# Designing a minibinder against the edge strand of a JmjC domain-containing protein

The surface covered here is an exposed strand edge near the start of the target, a JmjC domain-containing protein, together with a neighboring strand and the loop that follows it. The binder is a 65-residue minibinder.

Target sequence: MKQIEMQTDGFYRIIPMKEFRRTPGVEFHIMTKDTIPRIDGVDRVIHETDALSPGSIGDIARPWYMHRHQDDNLLVLSGKRTVDIYHRPTKQMLSFEATRDEIKMNGETVYSEPAILVWPRGVFHRIKSGKEGSASLNLATRYEGFDIKTNFSIYDLNIETGEYREIRRGDLDQR

Starting design: SDNLEPLKFFSPEVAAKIRAVLAQAEADAGIEVKGDRVYQLSPLVTITITPEGRPILTQKLEPRR

Modelled complex:
């Protein structure tokens, strides 16, 4: 029986990876070719203990990213990432915990196997890593209008009202 | 067995419908299919079986009032 992919339209997608190979001390999982339409970028992302992404800005302790022209497909390889996502049209928030072998949604396990956590363009997100830090790949899908200078802009967001403002332009932290 | 953990987030009625669709898709393995097969399980929940046989559960969000 095949694994079930789960999604909420315009908000998130969870793509379980297929177990491909298992021998003593070694396991392979693969992503089938039809699950992510296009990969336009691959980011290697390392977080140290308790890291916040984005980090605090002034008196705003937990600001947010939002990509106007990029989908994020997150594969966690080690450690734990807590990813809060927010769907502004409905003002709904979810909190995911992702490790190499598990995805939890609002504290309840959804997958006990490796999986890719996806949020499309326009979804606000913020990430915290646990005590062991974390390592991941982000597989980016990019659309017309993508601008690296603003793709990682940071926002103050009122989750009760959906009002938001840019508080730091992304290229200020780029080299 | 394969991962059916997402079914716990749905009512017993919707979960039973999901299982029925998966059973029918397994019974139909090997039959050529040109497009997605979409089944409405509740007003906000569908399951799609792709031509490759991959099941996808989709939930719609209701706008807040």

The binder's strand, Arg54 to Gln59, pairs backbone to backbone with the target's Glu5, Gln7 and Asp9. Its first helix lies over the target's Met105 to Ser112, with Glu5, Pro6, Lys8 and Phe9 making the contacts. Near the binder's C-terminus, Leu61 fills a pocket lined by the target's Thr8, Phe11, His87 and Thr90. The structures and the binding outcomes below are all computed from predicted models; none is a laboratory measurement.

Each mutant is compared with the working design, the best one so far.

## p.Gly53Asp/p.Arg64Tyr

Gly53 opens the binder's pairing strand and only grazes the target's Lys2. Arg64, in the C-terminal loop, packs against the target's Thr90 and Lys91. This mutant swaps both.

The predicted effect is strongly negative, and the working design stays as it was. The model finds no reliable docked arrangement, so there are no new contacts to read. One possible factor is the loss of glycine's flexibility at 53, but the two swaps cannot be separated.

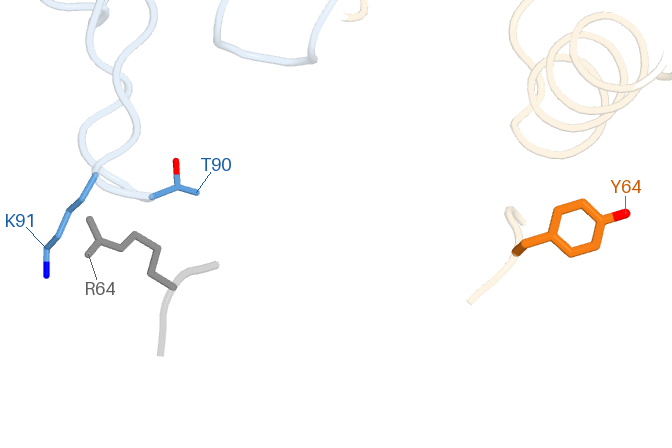
Close-up of p.Arg64Tyr, with the mutant laid onto the earlier design's pose: old side chain gray, new one orange, target residues Thr90 and Lys91 blue. Only one of the repeated predictions is pictured each time, with dashes for its possible hydrogen bonds; the discussion ignores those that don't recur across predictions.

## p.Arg54His/p.Leu57Tyr

In the binder's strand, Arg54 forms salt bridges with the target's Glu5 and Asp34, though it also sits near the like-charged Arg13. Leu57 packs on the target's Ile4 while its backbone pairs with Glu5 and Gln7.

The mutant is expected to be a weaker binder, and neither swap is kept. His54 retains only a hydrogen bond to the target's Glu5, and Tyr57 keeps the backbone pairing but loses Ile4. Losing charge pairing and greasy packing together probably explains the drop.

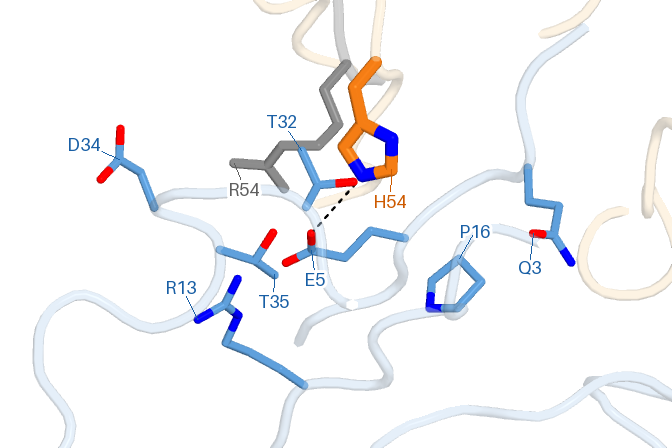
Close-up of p.Arg54His near the target's Glu5, Arg13, Asp34 and Thr35.

## p.Pro6Thr/p.Ile56Pro

Pro6, in the first helix, packs on the target's Val110 and Tyr111. Ile56, in the middle of the strand, packs on the target's Glu5 and Gln7.

The predicted effect is strongly negative, so the working design is unchanged. No dependable pose emerges. A proline at 56, directly after Pro55, may well disturb the strand, though p.Pro6Thr could also contribute.

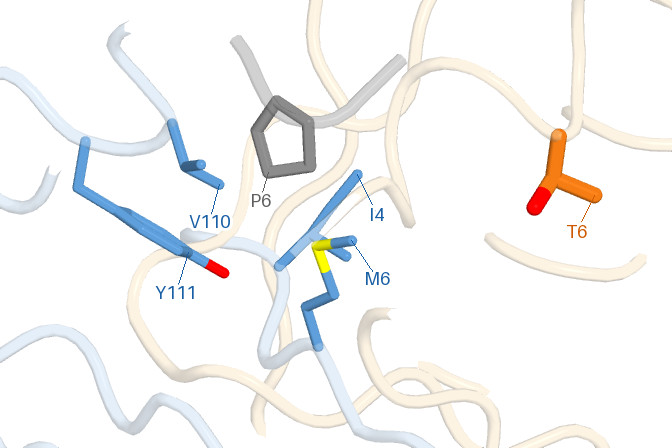
Close-up of p.Pro6Thr, with the mutant laid onto the earlier design's pose, near the target's Ile4, Met6, Val110 and Tyr111.

## p.Pro6Trp/p.Leu57Gln

Here Pro6, on the target's Val110 and Tyr111, becomes a large aromatic, and Leu57, on the target's Ile4, becomes polar.

This mutant is expected to be a weaker binder and is set aside. Trp6 reaches more of the target, adding Ile4 and Met6, and the binder's Lys8 gains a salt bridge with Glu108. Yet Gln57 no longer packs on Ile4, and the binder's Glu5 loses its packing on Tyr111 and Ser112 and one of its hydrogen bonds to Ser112. The bulk of Trp6 may be what displaces Glu5.

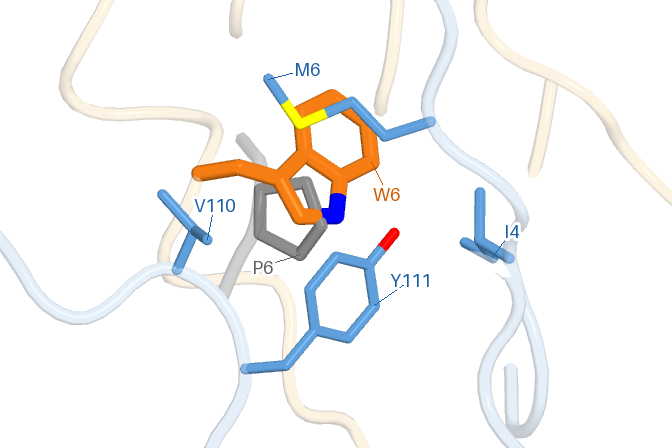
Close-up of p.Pro6Trp near the target's Ile4, Met6, Val110 and Tyr111.

## p.Ile56Phe/p.Glu62Lys

Ile56 packs on the target's Glu5 and Gln7; Glu62, in the C-terminal loop, lies at the fringe of Thr90 and Gln92.

The predicted effect is negative, and the working design stands. Phe56 keeps Glu5 but gives up Gln7, while Lys62 stays peripheral. Small gains by the binder's Asn3 and Gln59 do not make up the difference. Phenylalanine may simply be too large for a spot that isoleucine fits.

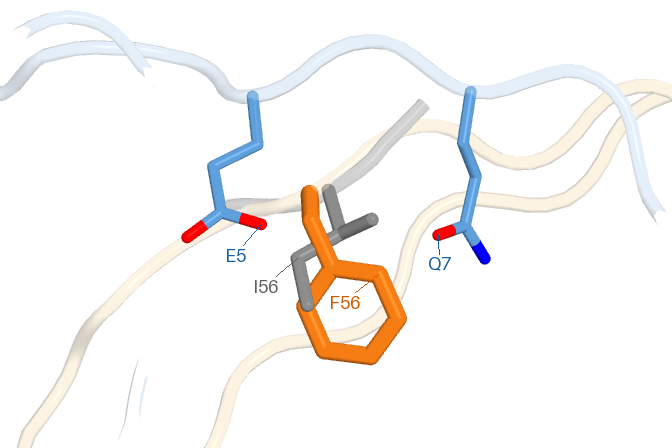
Close-up of p.Ile56Phe near the target's Glu5 and Gln7.

## p.Pro6Phe/p.Leu7Trp

Pro6 again starts on the target's Val110 and Tyr111. Its neighbor Leu7 barely reaches the target's Ile4.

The predicted effect is close to neutral, so the working design is retained. Phe6 packs on Ile4 and Tyr111, and Trp7 on Met1 and Ile4. Against that, the binder's Glu5 loses a hydrogen bond to the Ser112 backbone, and Leu57 loses Ile4. The added aromatic contact seems to be offset by what it displaces.

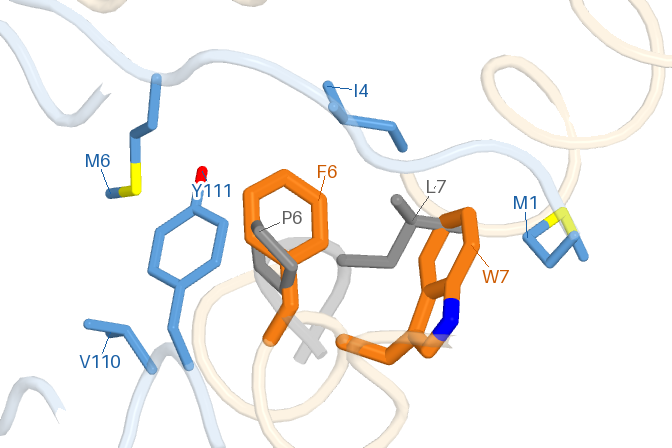
Close-up of p.Pro6Phe and p.Leu7Trp near the target's Met1, Ile4, Val110 and Tyr111.

## p.Phe9Ala/p.Gln59Leu

Phe9, on the first helix, packs across the target's Met105, Glu108, Thr109 and Val110. Gln59, at the end of the strand, pairs through its backbone with Gln7 and Asp9.

The mutant is predicted to bind about as well as the working design, which therefore stays. Ala9 touches nothing consistently, whereas Leu59 packs on the target's Met6 and keeps backbone hydrogen bonds to Gln7 and Thr8. The new greasy contact may compensate for the lost one, but the pair does not show this directly.

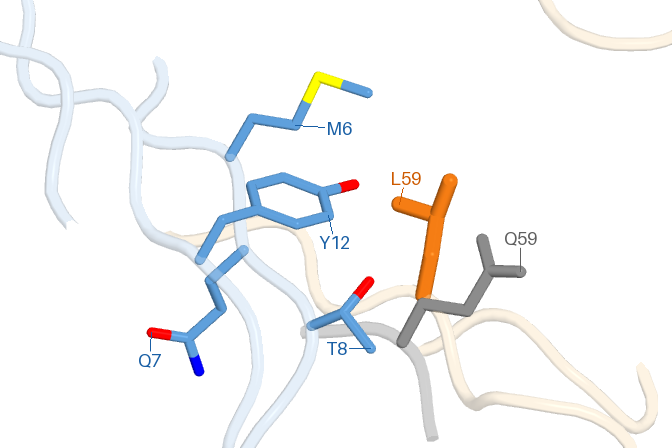
Close-up of p.Gln59Leu near the target's Met6, Gln7 and Thr8.

## p.Asn3Lys/p.Arg54Tyr

Asn3, in the loop before the first helix, packs on the target's Tyr111. Arg54 has its salt bridges to Glu5 and Asp34, with Arg13 nearby.

The predicted effect is positive, and both swaps enter the working design. Lys3 now lies against the target's Glu113, an oppositely charged partner. Tyr54 hydrogen-bonds to the target's Glu5 and packs on Glu5, Thr32 and Thr35. A plausible reason is that the aromatic ring adds packing while removing the like charge near Arg13, though the share owed to Lys3 is unknown.

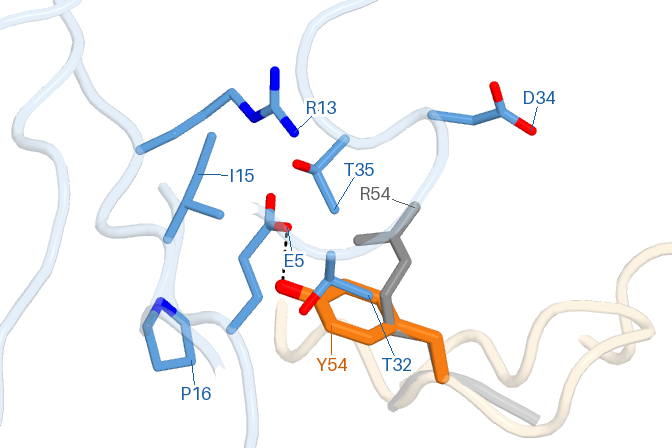
Close-up of p.Arg54Tyr near the target's Glu5, Arg13, Thr32, Asp34 and Thr35.

## p.Ala25Tyr/p.Tyr54Asn

Ala25, on the second helix, has no lasting contact with the target. Tyr54 has the contacts just described.

The mutant is expected to be a much weaker binder, and Tyr54 remains. Asn54 only brushes the target's Lys2 and Thr32, and Tyr25 finds no steady partner. The small polar side chain probably cannot replace the ring's packing.

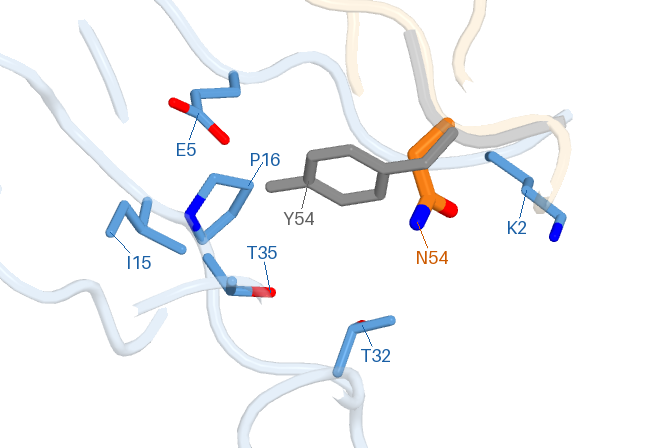
Close-up of p.Tyr54Asn near the target's Lys2, Glu5, Thr32 and Thr35.

## p.Pro6Glu/p.Phe9Ser

In the working design Pro6 packs on the target's Ile4 and Tyr111, and Phe9 on Met105, Glu108 and Val110. Both become polar.

The predicted effect is strongly negative; neither swap is carried forward. The binder shifts on the surface, Glu6 and Ser9 make only marginal contacts, and the hydrogen bonds of the binder's Glu5 and Lys8 disappear. Polar side chains likely suit this greasy patch poorly.

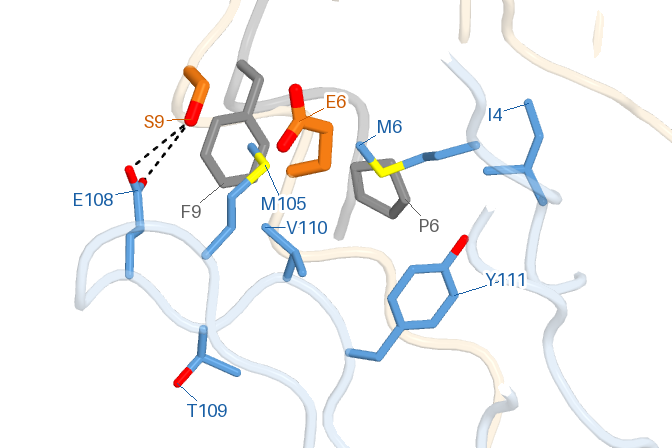
Close-up of p.Pro6Glu and p.Phe9Ser near the target's Ile4, Met105, Glu108, Val110 and Tyr111.

## p.Pro6Met/p.Ile56Arg

Pro6 still packs on the target's Ile4 and Tyr111, and Ile56 on Glu5 and Gln7.

Little change is predicted, and the working design is kept. Met6 adds the target's Met6 to its contacts. Arg56 retains both of its partners and gains a salt bridge with Glu5, but it also comes close to Arg13. That attraction and repulsion may roughly cancel.

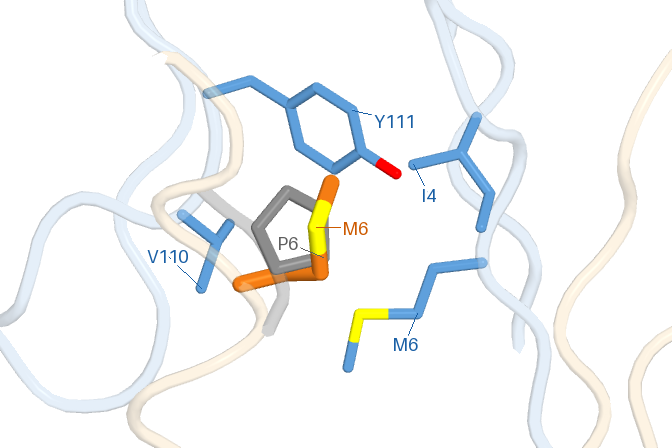
Close-up of p.Pro6Met near the target's Ile4, Met6, Val110 and Tyr111.

## p.Phe9Leu/p.Leu61Asp

Phe9 packs on the target's Met105, Glu108 and Val110, while Leu61 occupies the pocket of Thr8, Phe11, His87 and Thr90.

The mutant is expected to be a far weaker binder and is dropped. No trustworthy pose is found. Placing a charge in a largely nonpolar pocket is the likelier fault, but this pair alone cannot prove it.

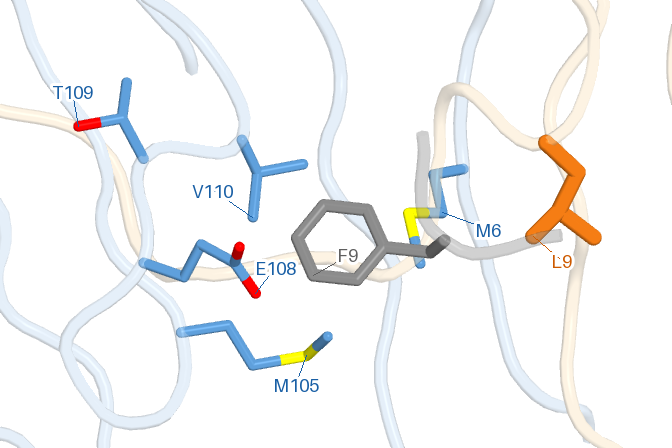
Close-up of p.Phe9Leu, with the mutant laid onto the earlier design's pose, near the target's Met105, Glu108 and Val110.

## p.Glu5Arg/p.Phe9Leu

The binder's Glu5 packs on the target's Val110, Tyr111 and Ser112 and hydrogen-bonds to Ser112. Phe9 is as before.

The predicted effect is strongly negative, leaving the working design intact. Again the docking is unresolved. Arginine reverses the charge at position 5 and may not be able to take over glutamate's role at Ser112.

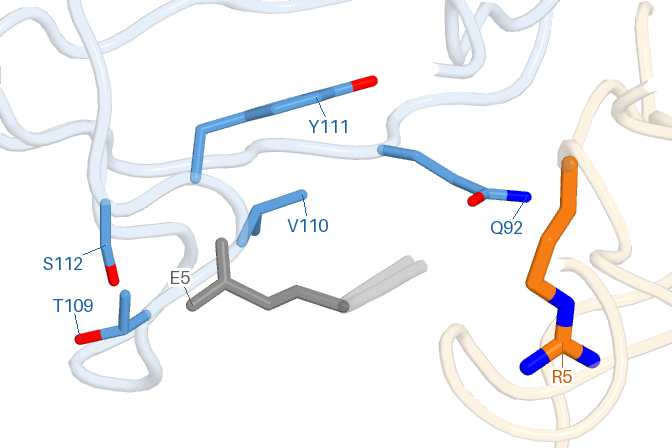
Close-up of p.Glu5Arg, with the mutant laid onto the earlier design's pose, near the target's Val110, Tyr111 and Ser112.

## p.Phe9Leu/p.Gln59Lys

Phe9 meets the same leucine swap, now beside a change at Gln59, whose backbone bonds to the target's Gln7 and Thr8.

This mutant is expected to be a stronger binder, and both swaps join the working design. Leu9 packs on the target's Met6, Met105 and Val110; Lys59 keeps the backbone bonds, with no listed contact from its side chain. Elsewhere, the binder's Arg64 gains a salt bridge with Glu160. Leucine may suit the two methionines well, but the pair does not isolate its effect.

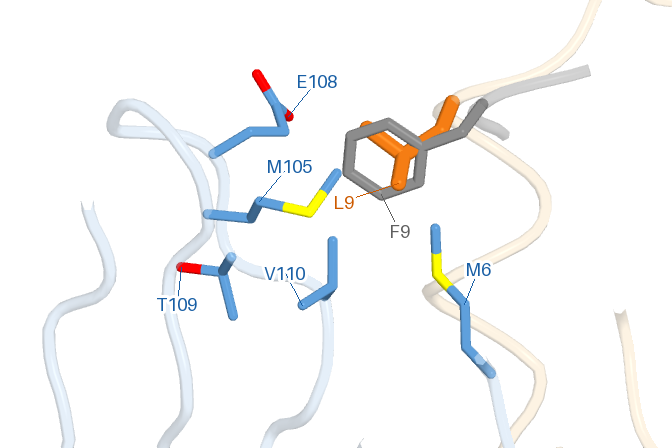
Close-up of p.Phe9Leu near the target's Met6, Met105, Glu108 and Val110.

## p.Lys8Tyr/p.Thr58His

Lys8, on the first helix, forms a salt bridge with the target's Glu108 and hydrogen-bonds to the Thr109 backbone. Thr58, in the strand, packs on and hydrogen-bonds to Gln7.

The predicted effect is strongly negative, and both original residues stay. The model offers no credible pose. Losing the positive charge opposite Glu108 is a likely contributor, with the part played by His58 unresolved.

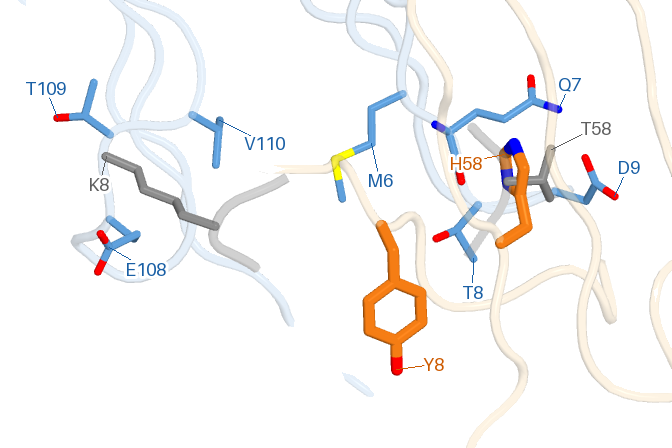
Close-up of p.Lys8Tyr and p.Thr58His, with the mutant laid onto the earlier design's pose, near the target's Gln7, Glu108 and Thr109.

## p.Leu9Ala/p.Glu52Asp

Leu9 packs on the target's Met6, Met105 and Val110. Glu52, in the loop before the strand, has no steady contact.

The mutant is expected to be a much weaker binder, so Leu9 and Glu52 remain. The docked arrangement is lost. Alanine is probably too small to fill leucine's place, and Glu52 offers no contact that would explain the fall.

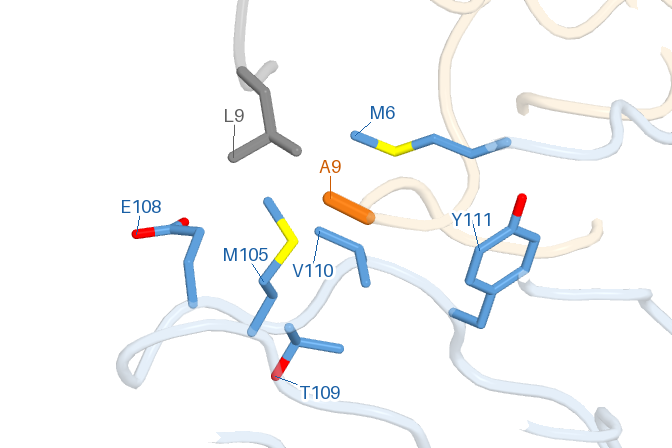
Close-up of p.Leu9Ala, with the mutant laid onto the earlier design's pose, near the target's Met6, Met105 and Val110.

## p.Ile56Val/p.Thr58Ile

Ile56 packs on the target's Glu5 and Gln7, and Thr58 both packs on and hydrogen-bonds to Gln7.

The predicted effect is strongly negative, and the working design is not altered. No firm pose results. Isoleucine at 58 cannot make threonine's side-chain hydrogen bond, which may matter more than the mild trim at 56.

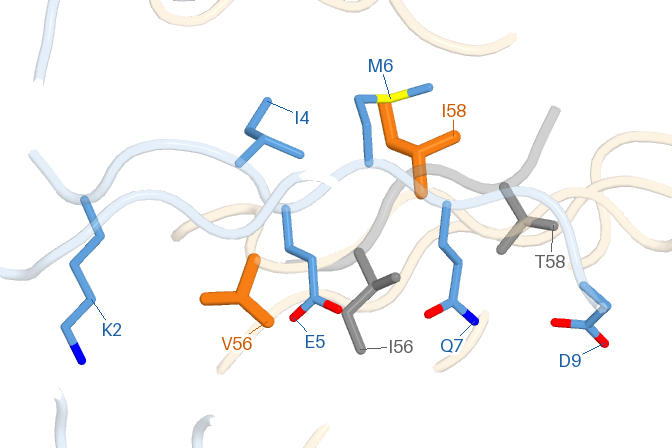
Close-up of p.Thr58Ile and p.Ile56Val near the target's Glu5 and Gln7.

## The final design

The best design overall is the one carrying p.Asn3Lys/p.Phe9Leu/p.Arg54Tyr/p.Gln59Lys, and it is predicted to bind much more strongly than the start.

Final design: SDKLEPLKLFSPEVAAKIRAVLAQAEADAGIEVKGDRVYQLSPLVTITITPEGYPILTKKLEPRR

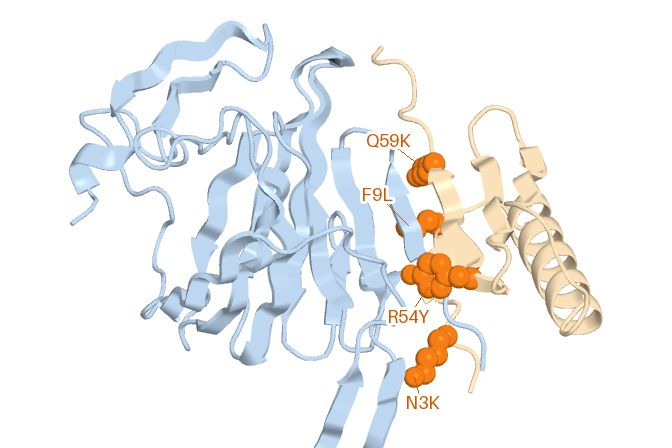
The whole final complex, target pale blue and binder pale orange, with the side chains that differ from the start shown as orange spheres.

## What this target wants from a binder

The predictions favor a binder strand that pairs with the target's Glu5 to Thr8 edge. At position 54, tyrosine does best, giving both packing and a hydrogen bond to Glu5; histidine and asparagine both appear in weaker mutants. Leu57 is best left greasy to cover Ile4, and Thr58 is best kept for Gln7. Position 56 tolerates arginine in one pairing, while phenylalanine, valine and proline all appear in losing ones.

On the first helix, position 9 favors a nonpolar side chain of real size against Met105 and Val110. Leucine appears in the best design, and serine fares badly. Alanine holds level once, beside Leu59, but fails later beside Asp52. Position 6 accepts proline, phenylalanine or methionine, with no predicted gain over proline. Glutamate, threonine and tryptophan there all occur in weaker mutants.

Charge should match the surface: a lysine at 8 for Glu108, a lysine at 3 for Glu113, and an arginine at 64 for Glu160. The binder's Glu5 is worth keeping for Ser112, and Leu61 for its pocket. What to avoid, with the caution that paired swaps blur the blame, is a charge in that pocket, a reversed charge at position 5, and polar residues along the greasy face of the first helix.